The binder covers a patch of diadenosine tetraphosphate (Ap4A) hydrolase from Actinomycetes where a short helix leads into a loop rich in glycine and proline, and then into a strand, with the C-terminal helix alongside. It is an antibody Fv. The third loop of its heavy chain (HC), CDR-H3, lies between the short helix and the strand, while CDR-L1 and CDR-L2 of its light chain (LC) cover the loop and the C-terminal helix.

Target sequence: MTPEPCPICAKHRGDGPLVGPVLHEDRLVVASLRADGPPGYAFVETRRHVGGLEDLTPDEAAALGRTTSGLARALAAVLPVERVHTFVAGLGVDHLHQHVYVRPRGTPADVPWWPPAPSALALDASTLAVRLRAQLS

Starting design: VH: QVQLVQSGAEVKKPGASVKVSCKASGYTFTEHTLHWVRQAPGQGLEWMGRIDPKKGGTKYAPRLQDRVTMTRDTSTSTVYMELSSLRSEDTAVYYCARLGNLYERGMDYWGQGTTVTVSS VL: DVVMTQSPLSLPVTLGQPASISCKSSQSLFKGGYYASINWFQQRPGQSPRRLIYENVARDSGVPDRFSGSGSGTDFTLKISRVEAEDVGVYYCMQVGPDPYTFGQGTRLEIK

Here is the predicted structure of the unmutated complex.
């Protein structure tokens, strides 16, 4: 039983709100698009309530890395990607979630990596999820 | 093959209760939430609620929460929906349906339906 | 509760012609940082509902490619590119966001 106010824990029980279509799930991690983010903005989350990177088990760390790499490849296959960026902050929600997002091809060199610049990509999260799942399978 | 097999038709009087069963097979029972949806004659579909078969947790539609109870028996892979204080407007076909994935939240397999008739 | 409104409620179609069904939600299914989506179901005469589309656009396994879903926010559409005799039935949209889950009223598709 995990009677916590954590929205990510609730989501993994089937009760909490979603932030977008889920792209991948396994015993250790879940990856989902952020529907209100730029196209290709995603989260990779641990299923267990882990507070930070220092608390990952080796298997969780491997699953997180493997899933992030697979997602980056899927994003590059579907979108005009210059670079896939990733980070963990955890200042709002303390359930470990890794941000993954796209720097589009053609982005001027002086545009900082963060925050994401407004995107000219016109592709909704549901349509993108269908395409990304096809690449991930 | 995933199958949801429901109990047979029921005829009840107003004020009585009905308990409909839904037996699951072809998948791991505890890994998929079960929903109940009803359909009055000539009308559309109404979501009644859901039950997590692993832990027994439930969520009910607010309109029915006073009268509906969902339970499960993991040893027989069966979910039950009981509706009490029946009224004529409860006449409907009652369906159980399986949640295919916790994150898409839709219903991928449906039972054959159970007709409940409430008449005096 | 989120109200889902379908149009038309009755849809007579000539065999081989396209059909289009609209479903509108009373509030955005993409609000407050939270994502909700819709499913489309087909209910043939005398049968249980069958899922056709989930997450607005994704076709379920075994569903012919003449069925397609589109839309986001409040406006969603199910299209059938070429109606066949087996497509006769009632079509429902359903939102899978805030509880309770809610269905549209249904659209009866008939061959004229």
């Amino acid at each position: 039983m995990t009677p916590e106010p954590c929205p990510i824990c609730a989501k993994h029980r089937g009760d909490g709100p979603l932030v977008g279509p889920v792209l991948h799930e396994d015993r250790l991690v879940v990856a989902s698009l952020r529907a209100d983010g730029p196209p290709g903005y995603a989260f990779v989350e641990t299923r267990r309530h882990v507070g930070g990177l220092e608390d990952l088990t080796p298997d969780e760390a491997a699953a997180l890395g493997r899933t992030t790499s697979g997602l980056a490849r899927a994003l590059a296959a579907v979108l005009p990607v210059e670079r896939v960026h990733t980070f963990v902050a955890g200042l709002g929600v303390d359930h470990l979630h890794q941000h993954v997002y796209v720097r589009p091809r053609g982005t001027p060199a002086d545009v900082p990596w963060w925050p994401p610049a407004p995107s000219a990509l016109a592709l909704d999260a549901s349509t993108l999820a269908v395409r990304l799942r096809a690449q991930l399978s | 093959q995933v199958q949801l097999v429901q109990s047979g038709a029921e005829v009840k009087k107003p004020g009585a209760s009905v308990k409909v069963s839904c037996k699951a097979s072809g998948y791991t029972f505890t890994e998929h939430t079960l929903h109940w949806v009803r359909q009055a004659p000539g009308q559309g579909l109404e979501w009644m609620g859901r039950i997590d078969p692993k832990k027994g947790g439930t969520k009910y539609a607010p309109r029915l929460q006073d009268r509906v109870t969902m339970t499960r028996d993991t040893s027989t892979s069966t979910v039950y929906m009981e509706l009490s204080s029946l009224r004529s407007e409860d006449t409907a076909v009652y369906y159980c349906a399986r949640l295919g994935n916790l994150y898409e939240r839709g219903m991928d397999y449906w039972g054959q339906g159970t007709t409940v008739t409430v008449s005096s | 509760d989120v109200v889902m409104t379908q149009s038309p409620l009755s849809l007579p179609v000539t065999l081989g012609q396209p059909a289009s069904i609209s479903c509108k939600s009373s509030q955005s299914l993409f609000k407050g940082g939270y994502y909700a989506s819709i499913n489309w179901f087909q209910q043939r005469p005398g049968q249980s509902p069958r899922r056709l589309i989930y997450e607005n656009v994704a076709r379920d396994s075994g569903v012919p490619d003449r069925f397609s879903g589109s839309g986001s926010g409040t406006d969603f559409t199910l299209k059938i590119s070429r109606v066949e005799a087996e497509d006769v039935g009632v079509y429902y949209c359903m939102q899978v966001g805030p509880d309770p889950y809610t269905f549209g009223q249904g659209t009866r598709l008939e061959i004229k």

All structures and outcomes here are computed predictions, and none has been checked by experiment. Residues are numbered sequentially along each chain, not by an antibody scheme. Each design is made from, and compared with, the best one so far, called the parent.

## Design 1: HC Arg105 to Met

HC Arg105 in CDR-H3 rests against target Gly14 and Leu18 and hydrogen bonds to the backbone of Gly16. With Met in its place, the design ranks far worse. No reliable bound structure emerges, but Met has no side-chain hydrogen bond donor, so losing the link to the target loop may be part of the cost.

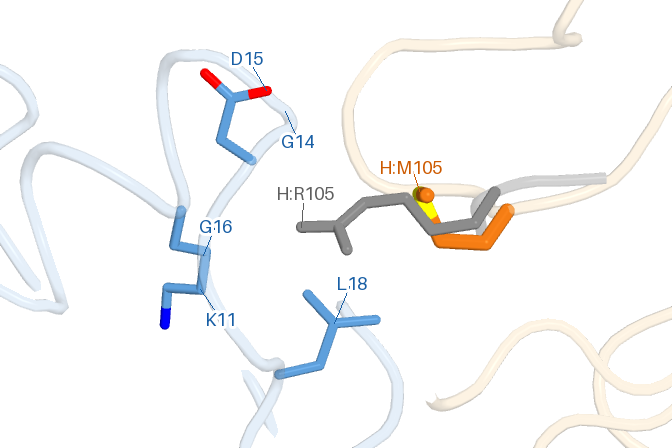
HC Arg105 (gray) to Met (orange), overlaid on the parent's pose near target Gly14, Gly16 and Leu18 (blue). Only one of the repeated predictions is pictured each time, with dashes for its possible hydrogen bonds; the description keeps to bonds found in a majority of the models.

## Design 2: LC Tyr35 to Gln

LC Tyr35 in CDR-L1 lies along target Leu18 through Pro21 and touches Ala35. Its backbone pairs with that of Leu18, and it also hydrogen bonds to target Ser126. Substituting Gln is computed to be unfavorable. The new contacts are uncertain, though a flexible amide probably covers this loop less well than a flat ring.

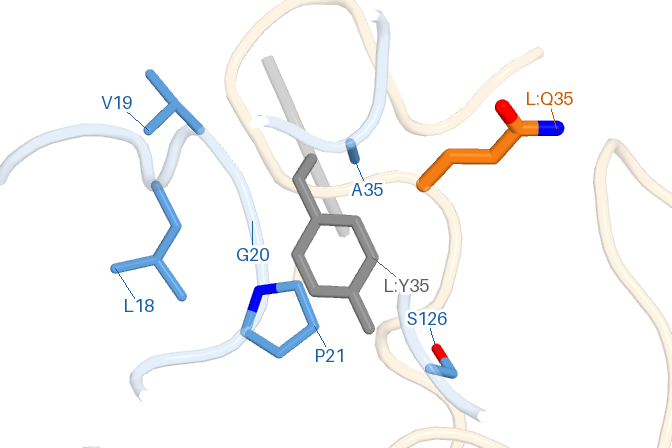
LC Tyr35 to Gln, overlaid on the parent's pose beside target Leu18 through Pro21, Ala35 and Ser126.

## Design 3: HC Arg105 to Asn, LC Tyr35 to Trp

Two contacts with the target loop change together: HC Arg105, bonded to target Gly16, becomes Asn, and LC Tyr35, lying over target Leu18 through Pro21, becomes Trp. The predicted effect is negative, and the starting design remains the parent. The antibody cannot be placed with confidence. Asn may be too short or Trp too bulky, but their effects cannot be separated.

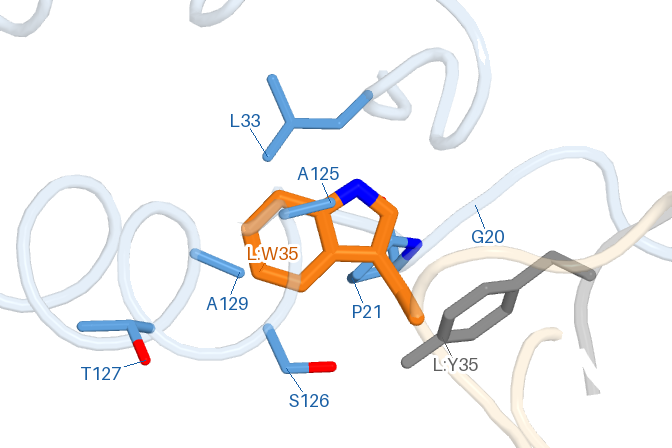
LC Tyr35 to Trp, overlaid on the parent's pose near target Gly20, Pro21 and Ser126.

## Design 4: HC Tyr103 to Arg

HC Tyr103 in CDR-H3 sits among target Lys11, His12, Val22, Glu25 and Val30, hydrogen bonding to His12 and Arg47. Changing it to Arg is predicted to boost binding greatly, and this design becomes the parent.

The antibody shifts on the target. Arg103 lies against target Val22 and Arg133, despite the latter's like charge, and its backbone bonds to Glu25. HC Leu102 now occupies much of the site the tyrosine held. HC Asp52 gains a salt bridge to target Arg13, HC Thr33 bonds to that residue's backbone, and HC Leu99 meets target Gly14. In exchange, HC Asn101 loses its bond to target Glu25, and HC Arg105 lets go of Gly14 and Gly16. The benefit probably comes from this overall reseating more than from any one contact of the arginine.

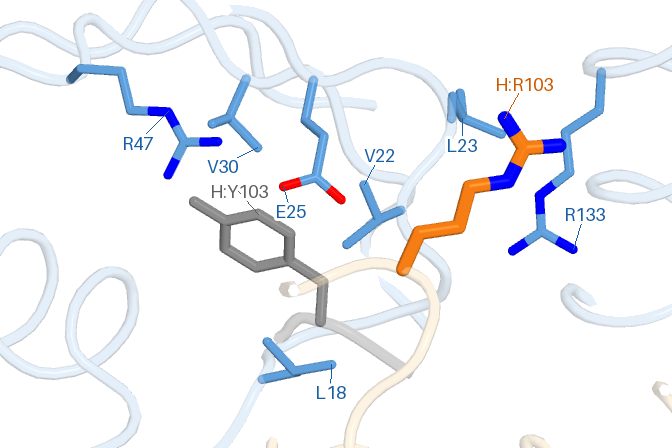
HC Tyr103 to Arg, with target Val22, Glu25, Val30, Arg47 and Arg133.

## Design 5: HC Arg103 to Trp

Trp replaces the new HC Arg103, which touches target Val22 and Arg133. The result is computed to be strongly unfavorable. The pose moves again, and Trp settles among target Lys11, His12, Val22, Glu25 and Val30, much as Tyr did. The salt bridges from HC Arg50 to target Asp15 and from HC Asp52 to target Arg13 disappear, suggesting that an aromatic ring here draws the antibody toward its earlier seating.

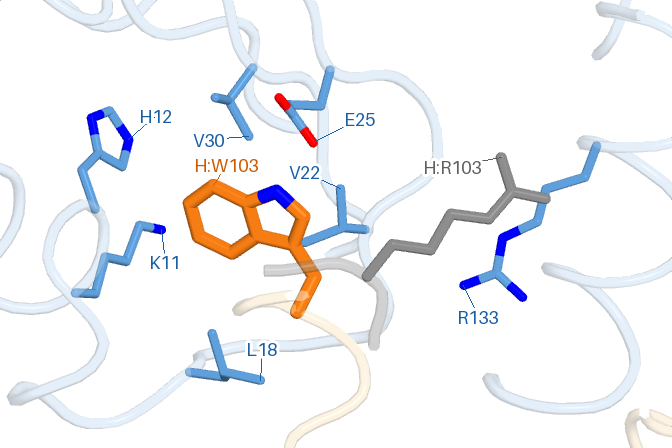
HC Arg103 to Trp, with target Lys11, His12, Val22, Glu25, Val30 and Arg133.

## Design 6: HC Leu102 to Phe

HC Leu102, nestled among target Lys11, His12, Val22 and Val30, becomes Phe. This design ranks far worse than the parent. Its placement is too uncertain to assign contacts. Both side chains are hydrophobic, so the likely trouble is shape: a rigid ring may not fit where the branched leucine does.

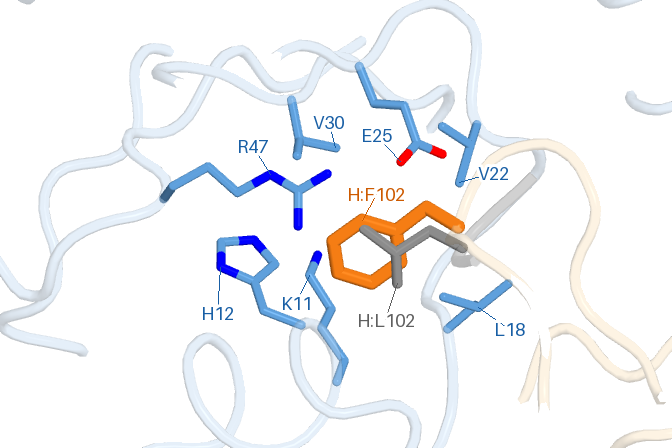
HC Leu102 to Phe, among target Lys11, His12, Val22 and Val30.

## Design 7: HC Arg105 to Tyr

In the current parent, HC Arg105 hydrogen bonds to the backbone of target Lys11. Replacing it with Tyr has a positive predicted effect, and the substitution is carried forward. The ring rests on target Leu18. Nearby, HC Arg103 gains contact with target Leu23 and His24, while HC Leu102 trades target Lys11 for Glu25. In the shifted pose, a broad ring against Leu18 may help CDR-H3 settle along the strand.

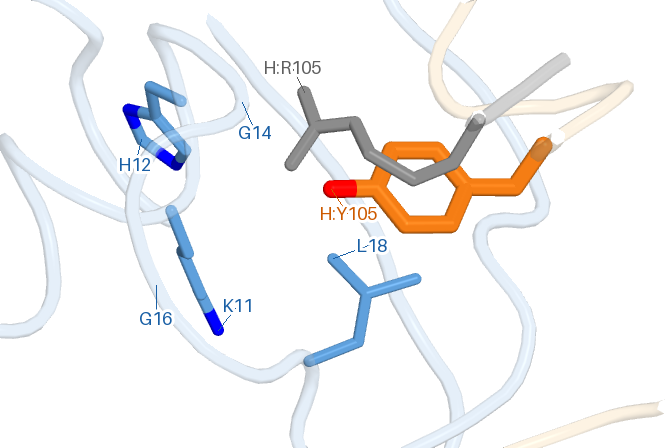
HC Arg105 to Tyr, near target Lys11, Gly14, Gly16 and Leu18.

## Design 8: LC Val57 to Ile

LC Val57 in CDR-L2 touches target Ser126 on the C-terminal helix. Lengthening it to Ile leaves the ranking essentially unchanged, so Val stays. Ile also reaches target Val130, but this extra hydrophobic contact appears to add little.

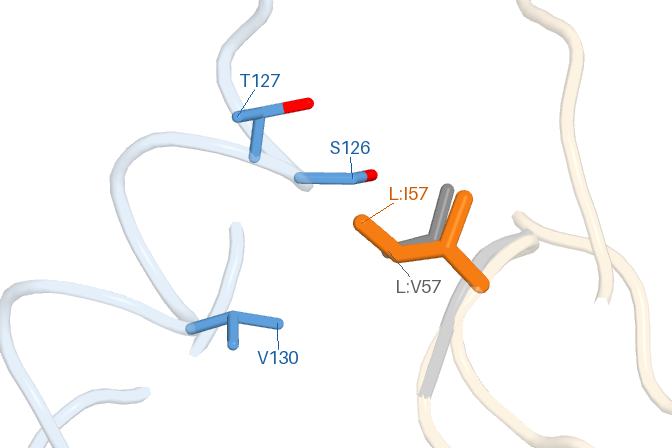
LC Val57 to Ile, beside target Ser126, Thr127 and Val130.

## Design 9: HC Arg103 to Tyr

HC Arg103 now runs along target Val22 through Glu25 and beside Arg133, with hydrogen bonds to Leu23 and Glu25. Returning it to Tyr is predicted to diminish binding sharply. No dependable pose is found, but the result agrees with designs 4 and 5: a long, flexible side chain seems to suit this position better than an aromatic one.

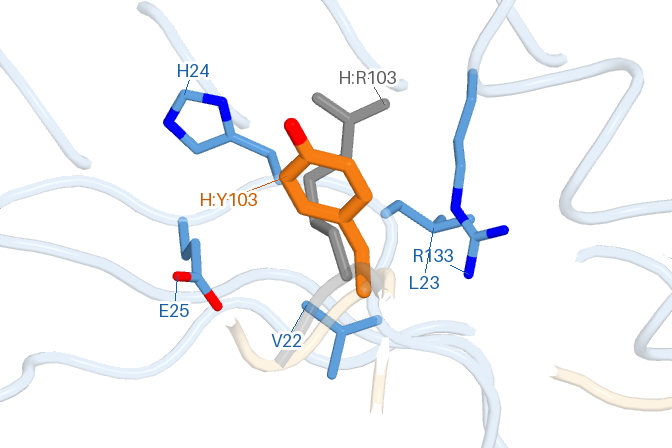
HC Arg103 to Tyr, with target Val22 through Glu25 and Arg133.

## Design 10: HC Tyr105 to Val, LC Tyr35 to Met

HC Tyr105, resting on target Leu18, becomes Val, and LC Tyr35, spanning the target loop and Ser126, becomes Met. The predicted effect is strongly negative. Val still touches Leu18. Met keeps the backbone pairing but loses the packing against Leu18 and Val19 and the bond to Ser126. Thinner coverage of the loop is a plausible cause, although either substitution could be responsible.

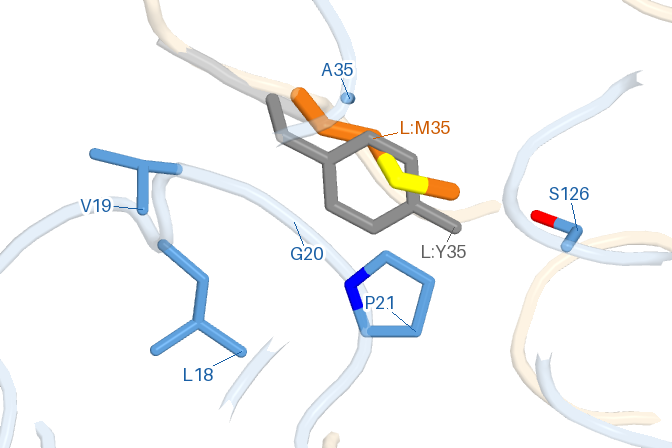
LC Tyr35 to Met, with target Leu18 through Pro21, Ala35 and Ser126.

## Design 11: LC Tyr35 to Ile, LC Glu55 to Trp

Ile replaces LC Tyr35 on the target loop, and Trp replaces LC Glu55, a CDR-L2 residue that touches target Pro21 and forms a salt bridge with Arg133. The pair ranks worse. Ile keeps the backbone pairing but packs only against target Gly20 and Ala35. Trp gives up the salt bridge and covers target Leu18, Gly20 and Pro21, perhaps making up for part of the missing tyrosine.

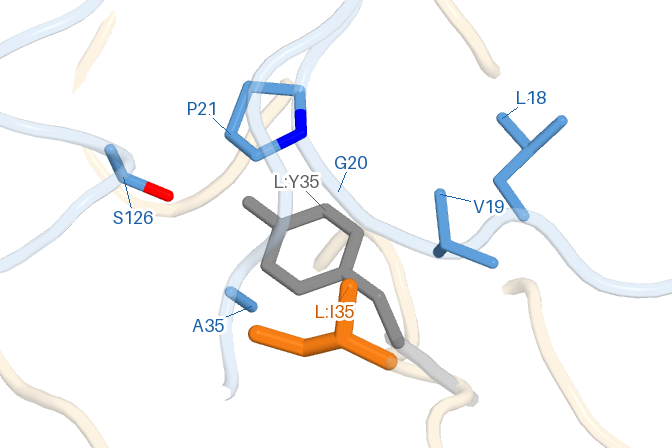
LC Tyr35 to Ile, beside target Leu18 through Pro21, Ala35 and Ser126.

## Design 12: LC Tyr54 to Asp, LC Glu55 to Asp

LC Tyr54, a framework residue, only grazes target Arg133, while LC Glu55 forms the salt bridge to it. Making both Asp is computed to be highly unfavorable, and the bound arrangement is left unresolved. More negative charge near an arginine need not help: the shorter Asp55 may fail to reach it, or Tyr54 may be needed to support the neighboring loops.

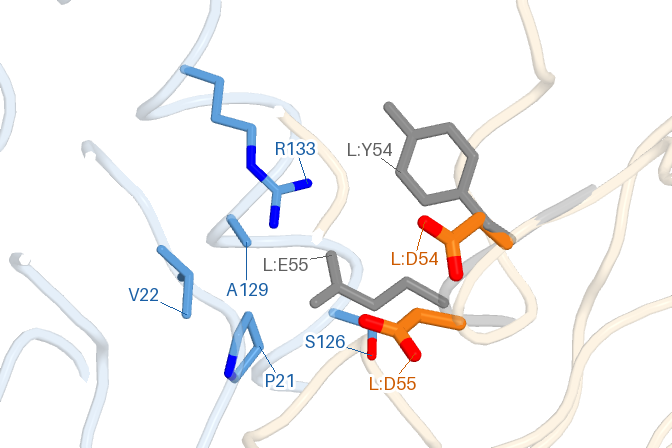
LC Tyr54 to Asp and LC Glu55 to Asp, overlaid on the parent's pose near target Pro21, Ser126 and Arg133.

## Design 13: HC Leu102 to Val

HC Leu102, in contact with target His12, Val22, Glu25 and Val30, is shortened to Val. The design ranks far worse. Val keeps the backbone hydrogen bond to Glu25 and picks up target Leu18, but no longer reaches His12 or Val30. Taken with the Phe result, this suggests a site closely matched to leucine's length and shape.

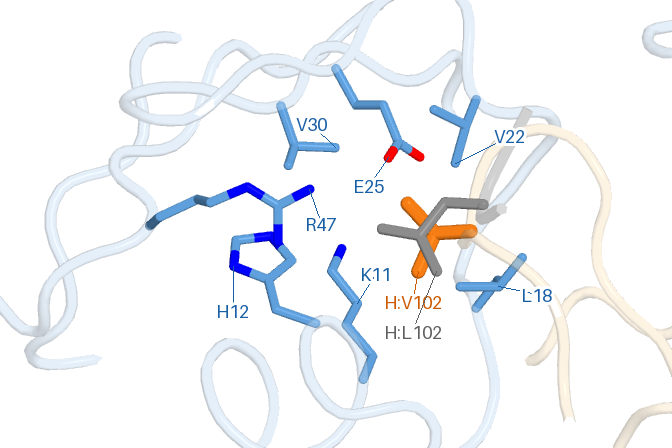
HC Leu102 to Val, among target His12, Leu18, Val22, Glu25 and Val30.

## Design 14: LC Phe30 to Val, LC Tyr34 to Val

Two CDR-L1 aromatics become Val: LC Phe30, which touches target Ala35, and LC Tyr34, which touches target Pro17. The change is computed to be favorable, and this design becomes the parent. Both contacts persist, Val30 also meets target Asp36, and HC Lys55 gains a salt bridge to target Glu4. Small side chains apparently suffice here, but the contacts do not clearly explain the gain or show which substitution supplies it.

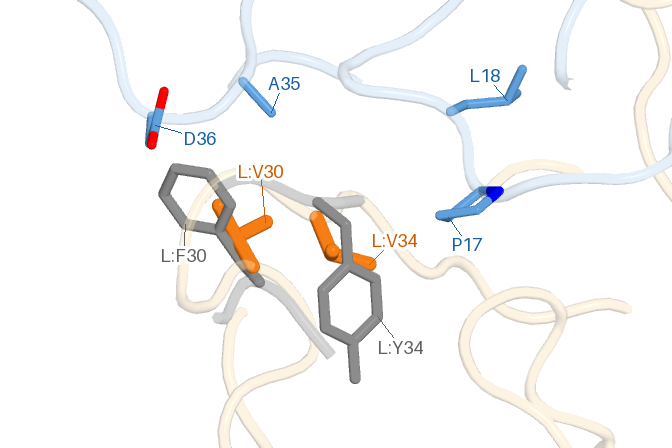
LC Phe30 to Val and LC Tyr34 to Val, with target Pro17, Leu18, Ala35 and Asp36.

## Design 15: LC Ala58 to Phe

LC Ala58 in CDR-L2 makes no consistent contact with the target. With Phe there, the predicted effect is neutral, and the parent is kept. The ring reaches target Val130 and Arg133, while the salt bridge from HC Lys55 to target Glu4 is lost. As in design 8, more contact with this helix brings no evident net benefit.

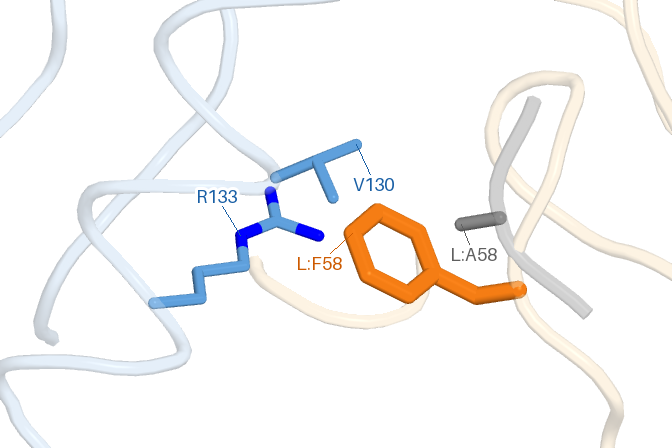
LC Ala58 to Phe, beside target Val130 and Arg133.

## Design 16: LC Val34 to Ile, LC Tyr35 to Ile

LC Val34, on target Pro17, and LC Tyr35, along target Leu18 through Pro21, both become Ile. Together they are predicted to diminish binding greatly. Ile34 still touches Pro17, whereas Ile35 loses Pro21 and the hydrogen bond to target Ser126. The contacts point toward position 35, though this design does not isolate it.

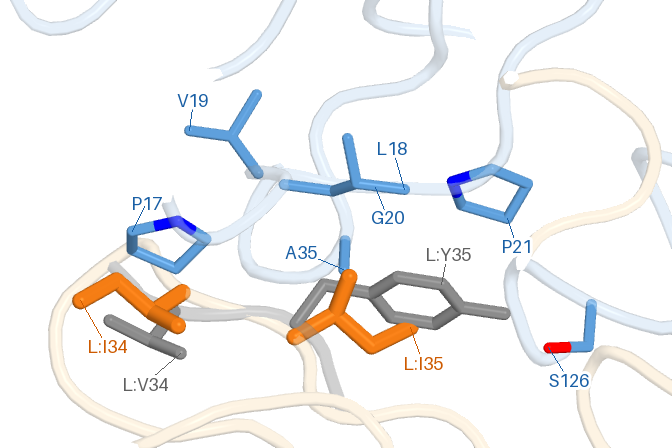
LC Val34 to Ile and LC Tyr35 to Ile, with target Pro17 through Pro21, Ala35 and Ser126.

## Design 17: LC Tyr35 to Ile, LC Ala58 to Ser

LC Tyr35, bridging the target loop and Ser126, becomes Ile, while LC Ala58, with no steady partner, becomes Ser. This design ranks far worse, and neither substitution is kept. Ser only brushes target Val130 and Arg133, and Ile again misses Pro21 and Ser126. As in design 16, HC contacts with target Glu4 and His24 are also lost. Removal of the tyrosine is the likeliest common cause.

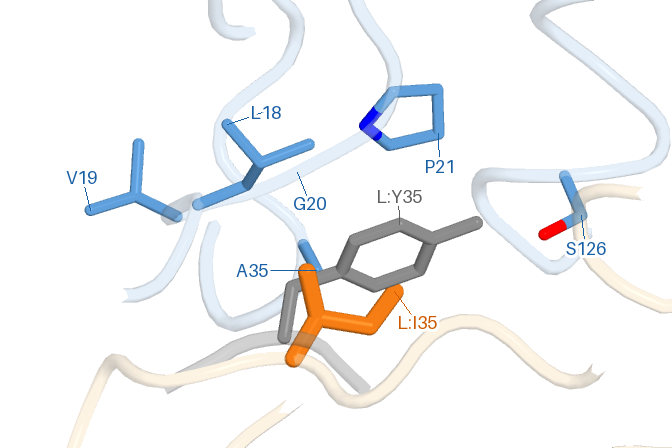
LC Tyr35 to Ile, near target Leu18 through Pro21, Ala35 and Ser126.

## What the predictions favor

Design 14 is the best overall and ranks far better than the start, with a confidently predicted interface. It carries HC Tyr103 to Arg, HC Arg105 to Tyr, LC Phe30 to Val and LC Tyr34 to Val.

Final design: VH: QVQLVQSGAEVKKPGASVKVSCKASGYTFTEHTLHWVRQAPGQGLEWMGRIDPKKGGTKYAPRLQDRVTMTRDTSTSTVYMELSSLRSEDTAVYYCARLGNLREYGMDYWGQGTTVTVSS VL: DVVMTQSPLSLPVTLGQPASISCKSSQSLVKGGVYASINWFQQRPGQSPRRLIYENVARDSGVPDRFSGSGSGTDFTLKISRVEAEDVGVYYCMQVGPDPYTFGQGTRLEIK

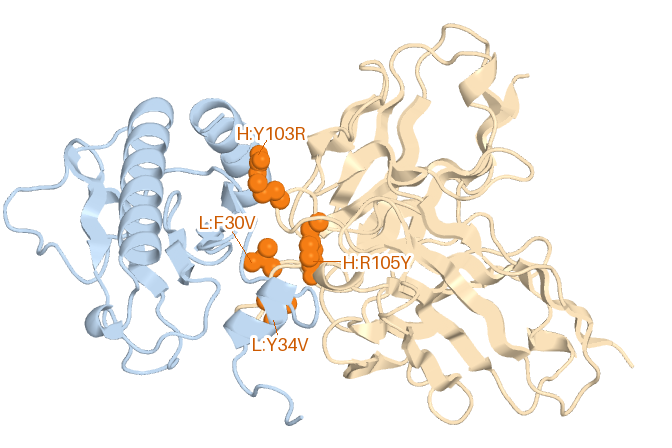
The final complex, with the target in pale blue, the binder in pale orange and the side chains that differ from the start as orange spheres.

In the heavy chain, the predictions favor Leu102 filling the site formed by target His12, Val22 and Val30, and a long, flexible Arg103 along the strand, both bonding to target Glu25 through their backbones. In this seating, HC Arg50 and Asp52 form salt bridges with target Asp15 and Arg13, and Tyr is preferred to Arg at HC 105, against target Leu18.

In the light chain, they favor Tyr35, whose ring covers the target loop while its hydroxyl reaches Ser126. Every design lacking it ranks worse, though only Gln is tried alone. They also support keeping LC Tyr54 and Glu55 near target Arg133, and the pair of compact valines at LC 30 and 34.

The predictions argue against aromatic side chains at HC 102 or 103, shortening HC Leu102 and replacing LC Tyr35. Added hydrophobic bulk at LC 57 or 58 touches more of the target but brings no predicted gain in binding.